Mutating a minibinder against an archaeal DUF3368 protein

The target, an archaeal DUF3368 domain-containing protein or one domain of it: MIIFDNSVLSAFRRLKLLSNLKKLISSAIISKEVFNEYSNQWQKKIPKWIRITQPRDDIILDSIPVSLSIADLSLIRLALEHKIPIATDDKPLRQFAKNIGISIVGSLGLLKSLYQRRIIKTREEYLSFLESLQKDIYISDELMKWALEES

The starting binder, 93 residues long: SLEEFEDKYEVELALFILSMDPEQKAKYVLRRAKRKGLKEAAKIAKKVLKKAKKEKSEKIKEKMSKLLQEGLFYVNKGDSKEAKKTFEKILKL

The two are predicted to dock like this:
């Protein structure tokens, strides 16, 4: 089970791989705030396999950076409650989550997992998706070399 | 210049959640506990690895995977006490 931020949902919508993520993850949650961001951007329904879940409001957060939105805080609360990672490419959210011990994943990790699990079946398809992802996010030369490895 | 959104550790974590079996997860968690200096949690995680190597029940493997993910959450927070409790639940499966 994974919590999605709008950044990763949007990346995988652009890649046309949201249905493939169902095969990898089985279940995922988002907050109502993330649902509103997604709906405003795409004007389309979220996939049915992704549930909208309200966070508990009794989780106290200290030293919240001004760069974090209400949507970001909702995901932090869900992660602390359910003890599951957040999937996000948003740098401020990633940094804060790591500082307080919340596990994070990003779009590259999800894409490579789709390939390693043979949901993306060919190297040519994987390399095409990886090239498309590079248009949206920065991937260092070292990380790209690792992404190109065949395990 | 563009900012790097992921590093190797974050990609490895995705593989941990989505592609690793319980033995692979236990190895990862043990290495992570050692790097965090969580000596007591690492001792229990080593016992969990021995159990994961021998486990054949798919139902127990699923429970192990969920608890290993929860245990990794506590290891990453540096919470040795909760990590230890979580790993002890695995040993009772």
């Amino acid at each position: 089970m994974i919590i999605f931020d709008n950044s990763v949902l949007s990346a995988f919508r652009r890649l046309k791989l949201l249905s493939n993520l169902k095969k990898l993850i089985s279940s995922a949650i988002i907050s109502k705030e993330v649902f509103n961001e997604y709906s405003n951007q795409w004007q389309k329904k979220i996939p049915k396999w992704i549930r909208i879940t309200q966070p508990r409001d009794d989780i106290i957060l200290d030293s919240i950076p001004v760069s974090l939105s209400i949507a970001d805080l909702s995901l932090i609360r869900l992660a602390l409650e359910h003890k599951i990672p957040i999937a996000t490419d948003d740098k401020p959210l990633r940094q804060f989550a790591k500082n307080i011990g919340i596990s994070i994943v990003g779009s590259l990790g999800l894409l490579k997992s789709l390939y390693q699990r043979r949901i993306i079946k060919t190297r040519e398809e994987y390399l095409s998706f990886l090239e498309s992802l590079q248009k949206d996010i920065y991937i260092s030369d070292e990380l790209m070399k690792w992404a190109l490895e065949e395990s | 210049s563009l900012e790097e959104f992921e590093d190797k550790y974050e990609v490895e974590l995705a593989l941990f959640i989505l592609s690793m079996d319980p033995e692979q997860k236990a190895k990862y968690v043990l290495r992570r506990a050692k790097r965090k200096g969580l000596k007591e949690a690492a001792k229990i995680a080593k016992k969990v690895l021995k159990k994961a190597k021998k486990e054949k029940s798919e139902k127990i493997k699923e429970k192990m995977s969920k608890l290993l993910q929860e245990g990794l959450f506590y290891v990453n927070k540096g919470d040795s006490k909760e990590a230890k409790k979580t790993f002890e639940k695995i040993l009772k499966l």

The site on the target has a hydrophobic stretch that includes Leu24, Ile25, Pro85, Val105 and Leu110, with Leu143 and Trp146 nearby and the basic residues Lys83, Arg94, Lys98 and Arg117 around it. The binder meets it with helices 1, 2 and 5 and the loop joining the first two. All structures here are modeled, so every effect on binding is a prediction, not a measurement. Each mutant is built on the current lead, initially the starting binder, and compared with it.

We begin with E10Y in the binder's loop, where Glu10 forms salt bridges with target Arg94 and Lys98 and rests against Ile104. The predicted bottom line is much poorer binding. The mutant cannot be placed on the target with confidence, so there are no contacts to read, but a bulky, uncharged ring may fit badly beside those basic side chains.

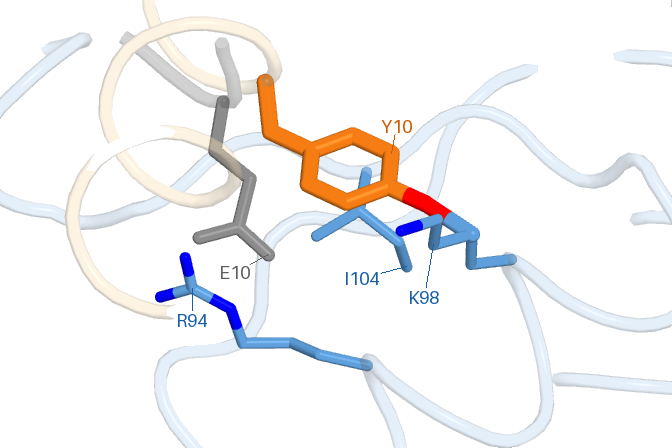
E10Y beside target Arg94, Lys98 and Ile104, with the old side chain gray, the new one orange and target residues blue. Dashes in these pictures mark polar contacts in a single prediction; the discussion ignores those that don't recur across predictions.

In L15F/M20P, Leu15 of helix 2 starts out against target Ser113 and Gln116, while Met20, in the following loop, has no steady partner. One would expect this mutant to bind more tightly, and it becomes the current lead. Phe15 lies against target Gln116 and Arg117, with a backbone hydrogen bond to the arginine, which Pro20 only grazes. Binder Ser19 loosens its contact with Arg117, and Asn76 picks up target Gly101. The ring may cover those long side chains better, or proline may stiffen the loop; the pair does not separate the two.

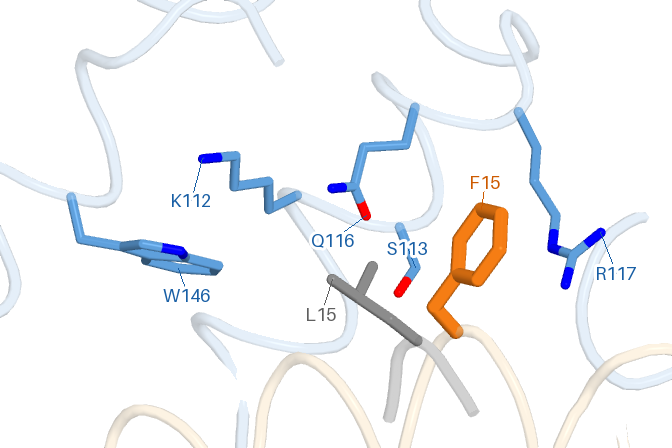
L15F with target Ser113, Gln116 and Arg117.

L18Q/P20V changes Leu18, which sits on helix 2 among target Ile2, Leu24 and Ile25, along with the peripheral Pro20. Computed affinity falls sharply relative to the current lead. Gln18 keeps only Leu24, and Val20 makes no lasting contact. A polar amide in a greasy recess is the likely cost, though losing the proline could contribute.

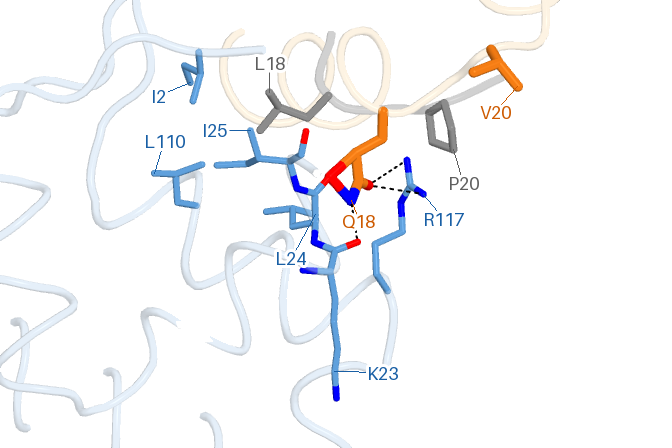
L18Q/P20V near target Ile2, Leu24, Ile25 and Arg117.

E4R/V11L replaces Glu4 of helix 1, which lies near the like charge of target Glu142, and loop residue Val11, which touches target Trp146. Given these mutations, the binder is predicted to bind worse. Arg4 finds no regular partner, and Leu11 trades Trp146 for Leu143. Binder Phe15 stops packing on Arg117, while Gln69 gains a hydrogen bond to the backbone of target Met1. Any relief of repulsion apparently fails to pay for the altered packing.

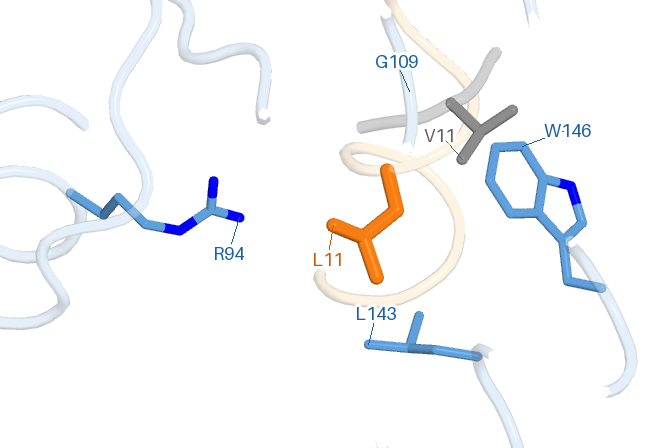
V11L with target Leu143 and Trp146.

F15T/S19D/F73Q involves Phe15, on target Gln116 and Arg117, Ser19, at the fringe of Arg117, and Phe73 of helix 5, on target Leu80, Lys83 and Gly101. The mutant is expected to bind far less avidly than the current lead. Thr15 hydrogen-bonds to Ser113 and Gln116, and Asp19 hardly reaches Arg117. Gln73 keeps Lys83 and hydrogen-bonds to the backbone of target Ile84, while binder Leu13 loses target Val105. The new polar contacts probably cannot replace the surface that the rings buried.

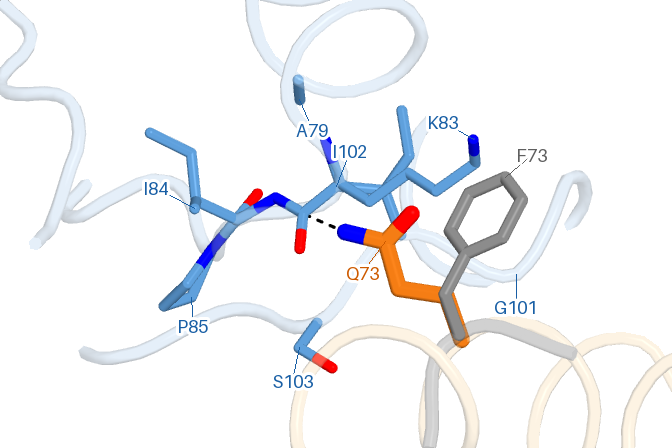
F73Q among target Lys83, Ile84 and Gly101.

F73I alone changes that same ring on target Leu80, Lys83 and Gly101. The model suggests that it leaves affinity much lower than before. No reliable complex emerges. Since isoleucine is also hydrophobic, I infer that the position needs the reach and flat face of phenylalanine; a beta-branched residue may also sit less well in the helix.

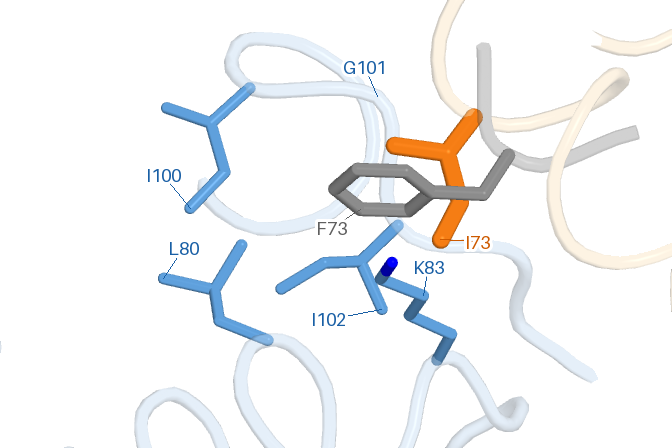
F73I with target Leu80, Lys83 and Gly101.

E6D shortens Glu6 of helix 1, which forms a salt bridge with target Lys98. The modeled result is poorer binding. Asp6 retains the salt bridge and also packs against the lysine, so the contacts do not explain the loss. Aspartate's weaker helix propensity is one possibility.

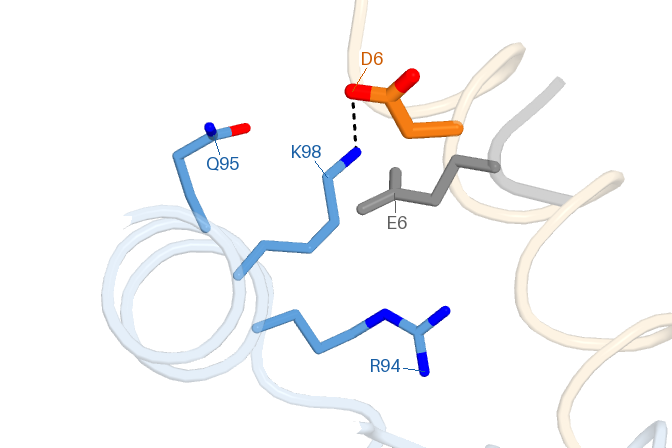
E6D beside target Lys98.

E4D/Q69Y/F73I alters Glu4, near target Glu142, Gln69 of helix 5, against target Ile84, and Phe73, on its patch around Leu80. We would expect this mutant to bind much more weakly than the current lead. Its placement is uncertain, as with F73I alone. That mutation could account for the result, so we learn little about the other two.

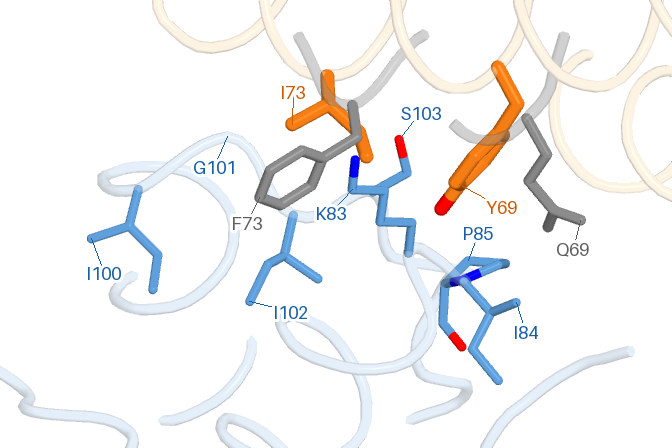
Q69Y and F73I near target Lys83, Ile84, Pro85 and Gly101.

Y74I replaces the next ring along helix 5, Tyr74, which leans on target Lys83. Predicted affinity drops steeply, and the model settles on no dependable arrangement. An aromatic face can shelter the aliphatic part of a lysine, which the shorter isoleucine may be unable to do. It may also disturb the helix itself.

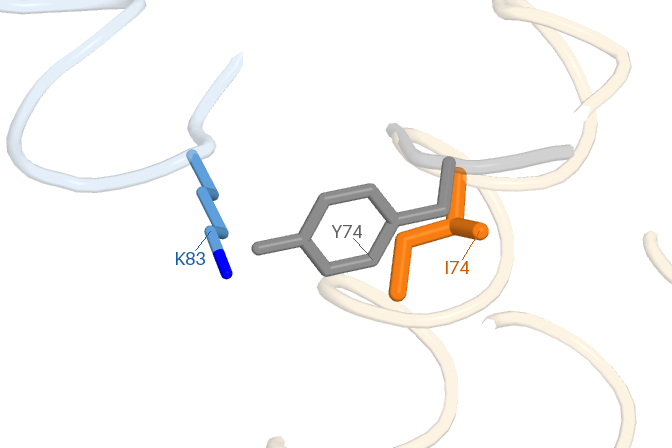
Y74I next to target Lys83.

E10G/V11F/Q24E changes Glu10, now paired with target Arg94 and touching Ile104, Val11, on target Trp146, and Gln24 of helix 3, which just brushes target Arg117. With these mutations the binder is predicted to bind better, and all three are carried forward. The binder shifts on the target. Gly10 makes only glancing contacts, Phe11 packs on Ile104 and Leu143, and Glu24 forms a salt bridge with Arg117. On helix 1, Phe5 gains target Leu143 and Trp146, and Lys8 pairs with Glu142. Meanwhile binder Leu13 leaves Ser103 and Val105, and Ala14 leaves Gly109. Glycine may let the loop turn to seat the new ring, but no one mutation can take the credit. Evidently the Glu10 salt bridge is dispensable in this combination.

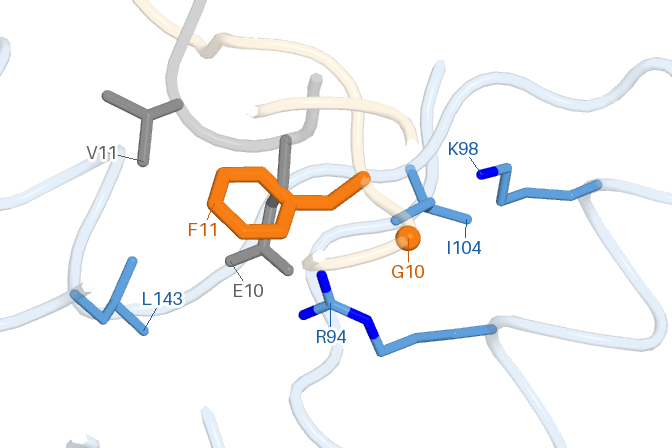
E10G/V11F with target Arg94, Lys98, Ile104 and Leu143, the old binder laid onto the new pose.

Y9H acts on Tyr9 of helix 1, which hydrogen-bonds to target Glu142 and packs against it and Leu143. The mutant is expected to bind more avidly, and it takes over as the current lead. His9 preserves those contacts and adds a backbone hydrogen bond to target Arg94. The smaller ring may let the end of the helix settle closer while still offering a donor to the glutamate.

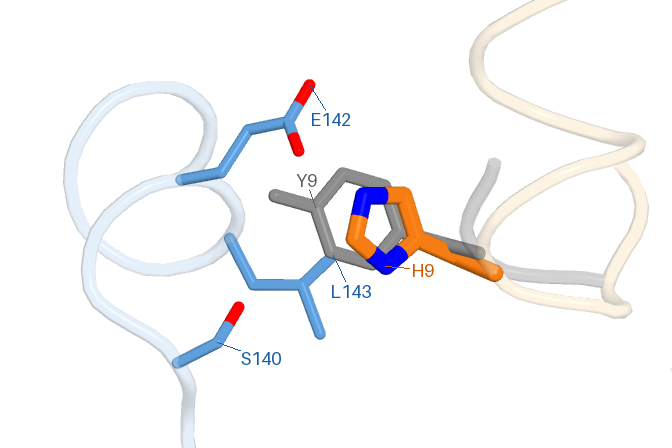
Y9H with target Ser140, Glu142 and Leu143.

E70Q removes the charge from Glu70 of helix 5, which rests on target Lys83. The model suggests that affinity stays about where it was, and the current lead keeps its glutamate. Gln70 packs on the lysine just as Glu70 does, so this contact seems to owe little to charge.

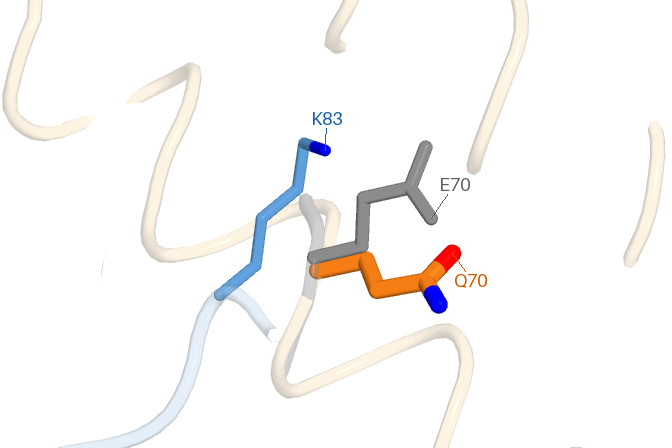
E70Q beside target Lys83.

L13N changes loop residue Leu13, which since the shift lies against target Trp146. The predicted outcome is improved binding, making this the new current lead. Asn13 scarcely meets the tryptophan, binder Lys8 stops packing on target Glu142, and Phe11 stops packing on Arg94. Those losses do not explain a gain. Perhaps asparagine, which often caps the start of a helix, steadies helix 2.

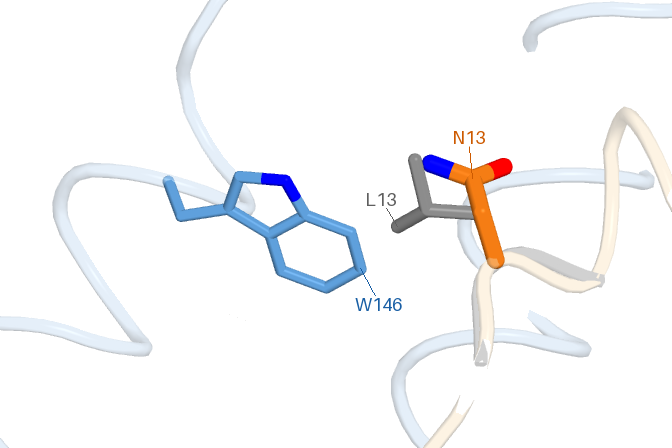
L13N near target Trp146.

F15H/L18M changes two residues of helix 2. Phe15 packs on target Gln116 and Arg117, with backbone hydrogen bonds to Ser113 and Arg117, and Leu18 touches target Ile2 and Ile25. One would expect weaker binding than the current lead's. His15 keeps the packing but loses the bond to Ser113. Met18 retains Ile2 and exchanges Ile25 for Leu24 and Pro85, while binder Lys8 and Phe11 recover their packing on Glu142 and Arg94. Either the more polar ring or the more flexible methionine could be responsible.

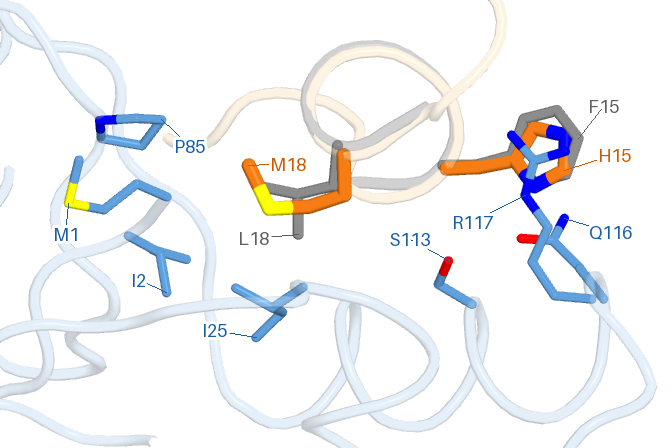
F15H/L18M with target Ile2, Ile25, Pro85, Ser113, Gln116 and Arg117.

A14L enlarges Ala14, which points from helix 2 at target Val105 and Leu110. Computed affinity decreases greatly. Leu14 touches the same residues, and binder Leu18 gains Leu24, but Phe11 loses target Ile104 and binder Ile17 loses Pro85 and Val105. The larger side chain seems to act as a wedge, lifting its neighbors off the surface.

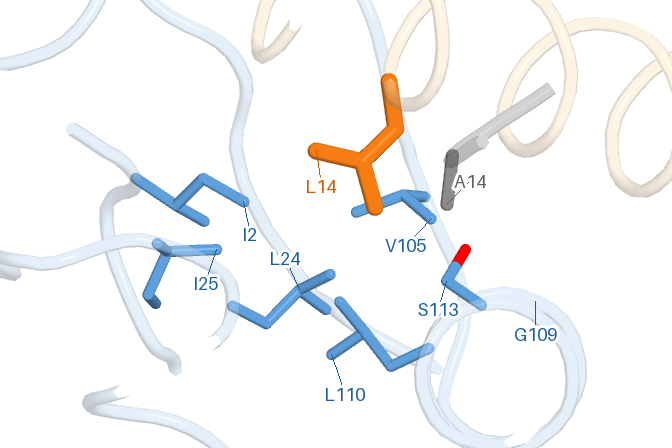
A14L against target Val105 and Leu110.

F5Y/S19I changes Phe5, on target Glu142, Leu143 and Trp146, and Ser19, which now hydrogen-bonds to target Arg117. So mutated, the binder is predicted to bind far worse, and no trustworthy complex is obtained. The added hydroxyl may be awkward in a hydrophobic contact, and the isoleucine side chain cannot hydrogen-bond, but their effects cannot be told apart.

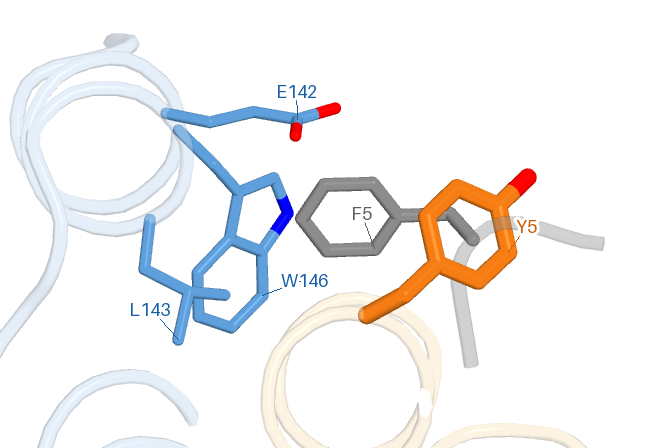
F5Y with target Glu142, Leu143 and Trp146.

The best design overall carries Y9H/E10G/V11F/L13N/L15F/M20P/Q24E. It is predicted to bind far better than the starting binder, with a confidently modeled interface.

Its sequence is: SLEEFEDKHGFENAFFILSPDPEEKAKYVLRRAKRKGLKEAAKIAKKVLKKAKKEKSEKIKEKMSKLLQEGLFYVNKGDSKEAKKTFEKILKL

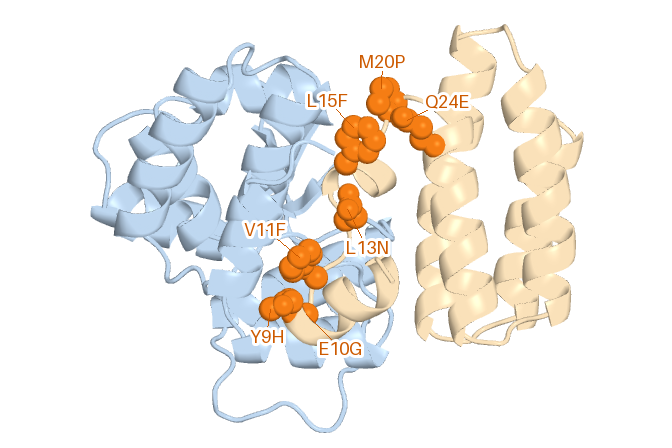
The whole final complex, with the target pale blue, the binder pale orange and side chains that differ from the start as orange spheres.

The predictions favor a binder that lays aromatic rings on this target: Phe5 and Phe11 around target Leu143 and Trp146, Phe15 along Gln116 and Arg117, and Phe73 and Tyr74 around Lys83. The last two have the clearest support, since each was changed alone. Helix 2 is best served by a small Ala14 against target Val105 and Leu110, with hydrophobic Ile17 on Pro85 and Leu18 on Ile2 and Ile25.

Around that core, the favored design pairs binder Lys8 and His9 with target Glu142, and Ser19 and Glu24 with target Arg117, while the backbone of binder Glu12 hydrogen-bonds to that of target Ile104. Its loop carries glycine at 10 and asparagine at 13, and position 70 accepts glutamate or glutamine. The predictions argue against bulk at 14, tyrosine at 10, aspartate at 6, isoleucine at 73 or 74 and, less certainly, polar replacements at 15, 18 and 73.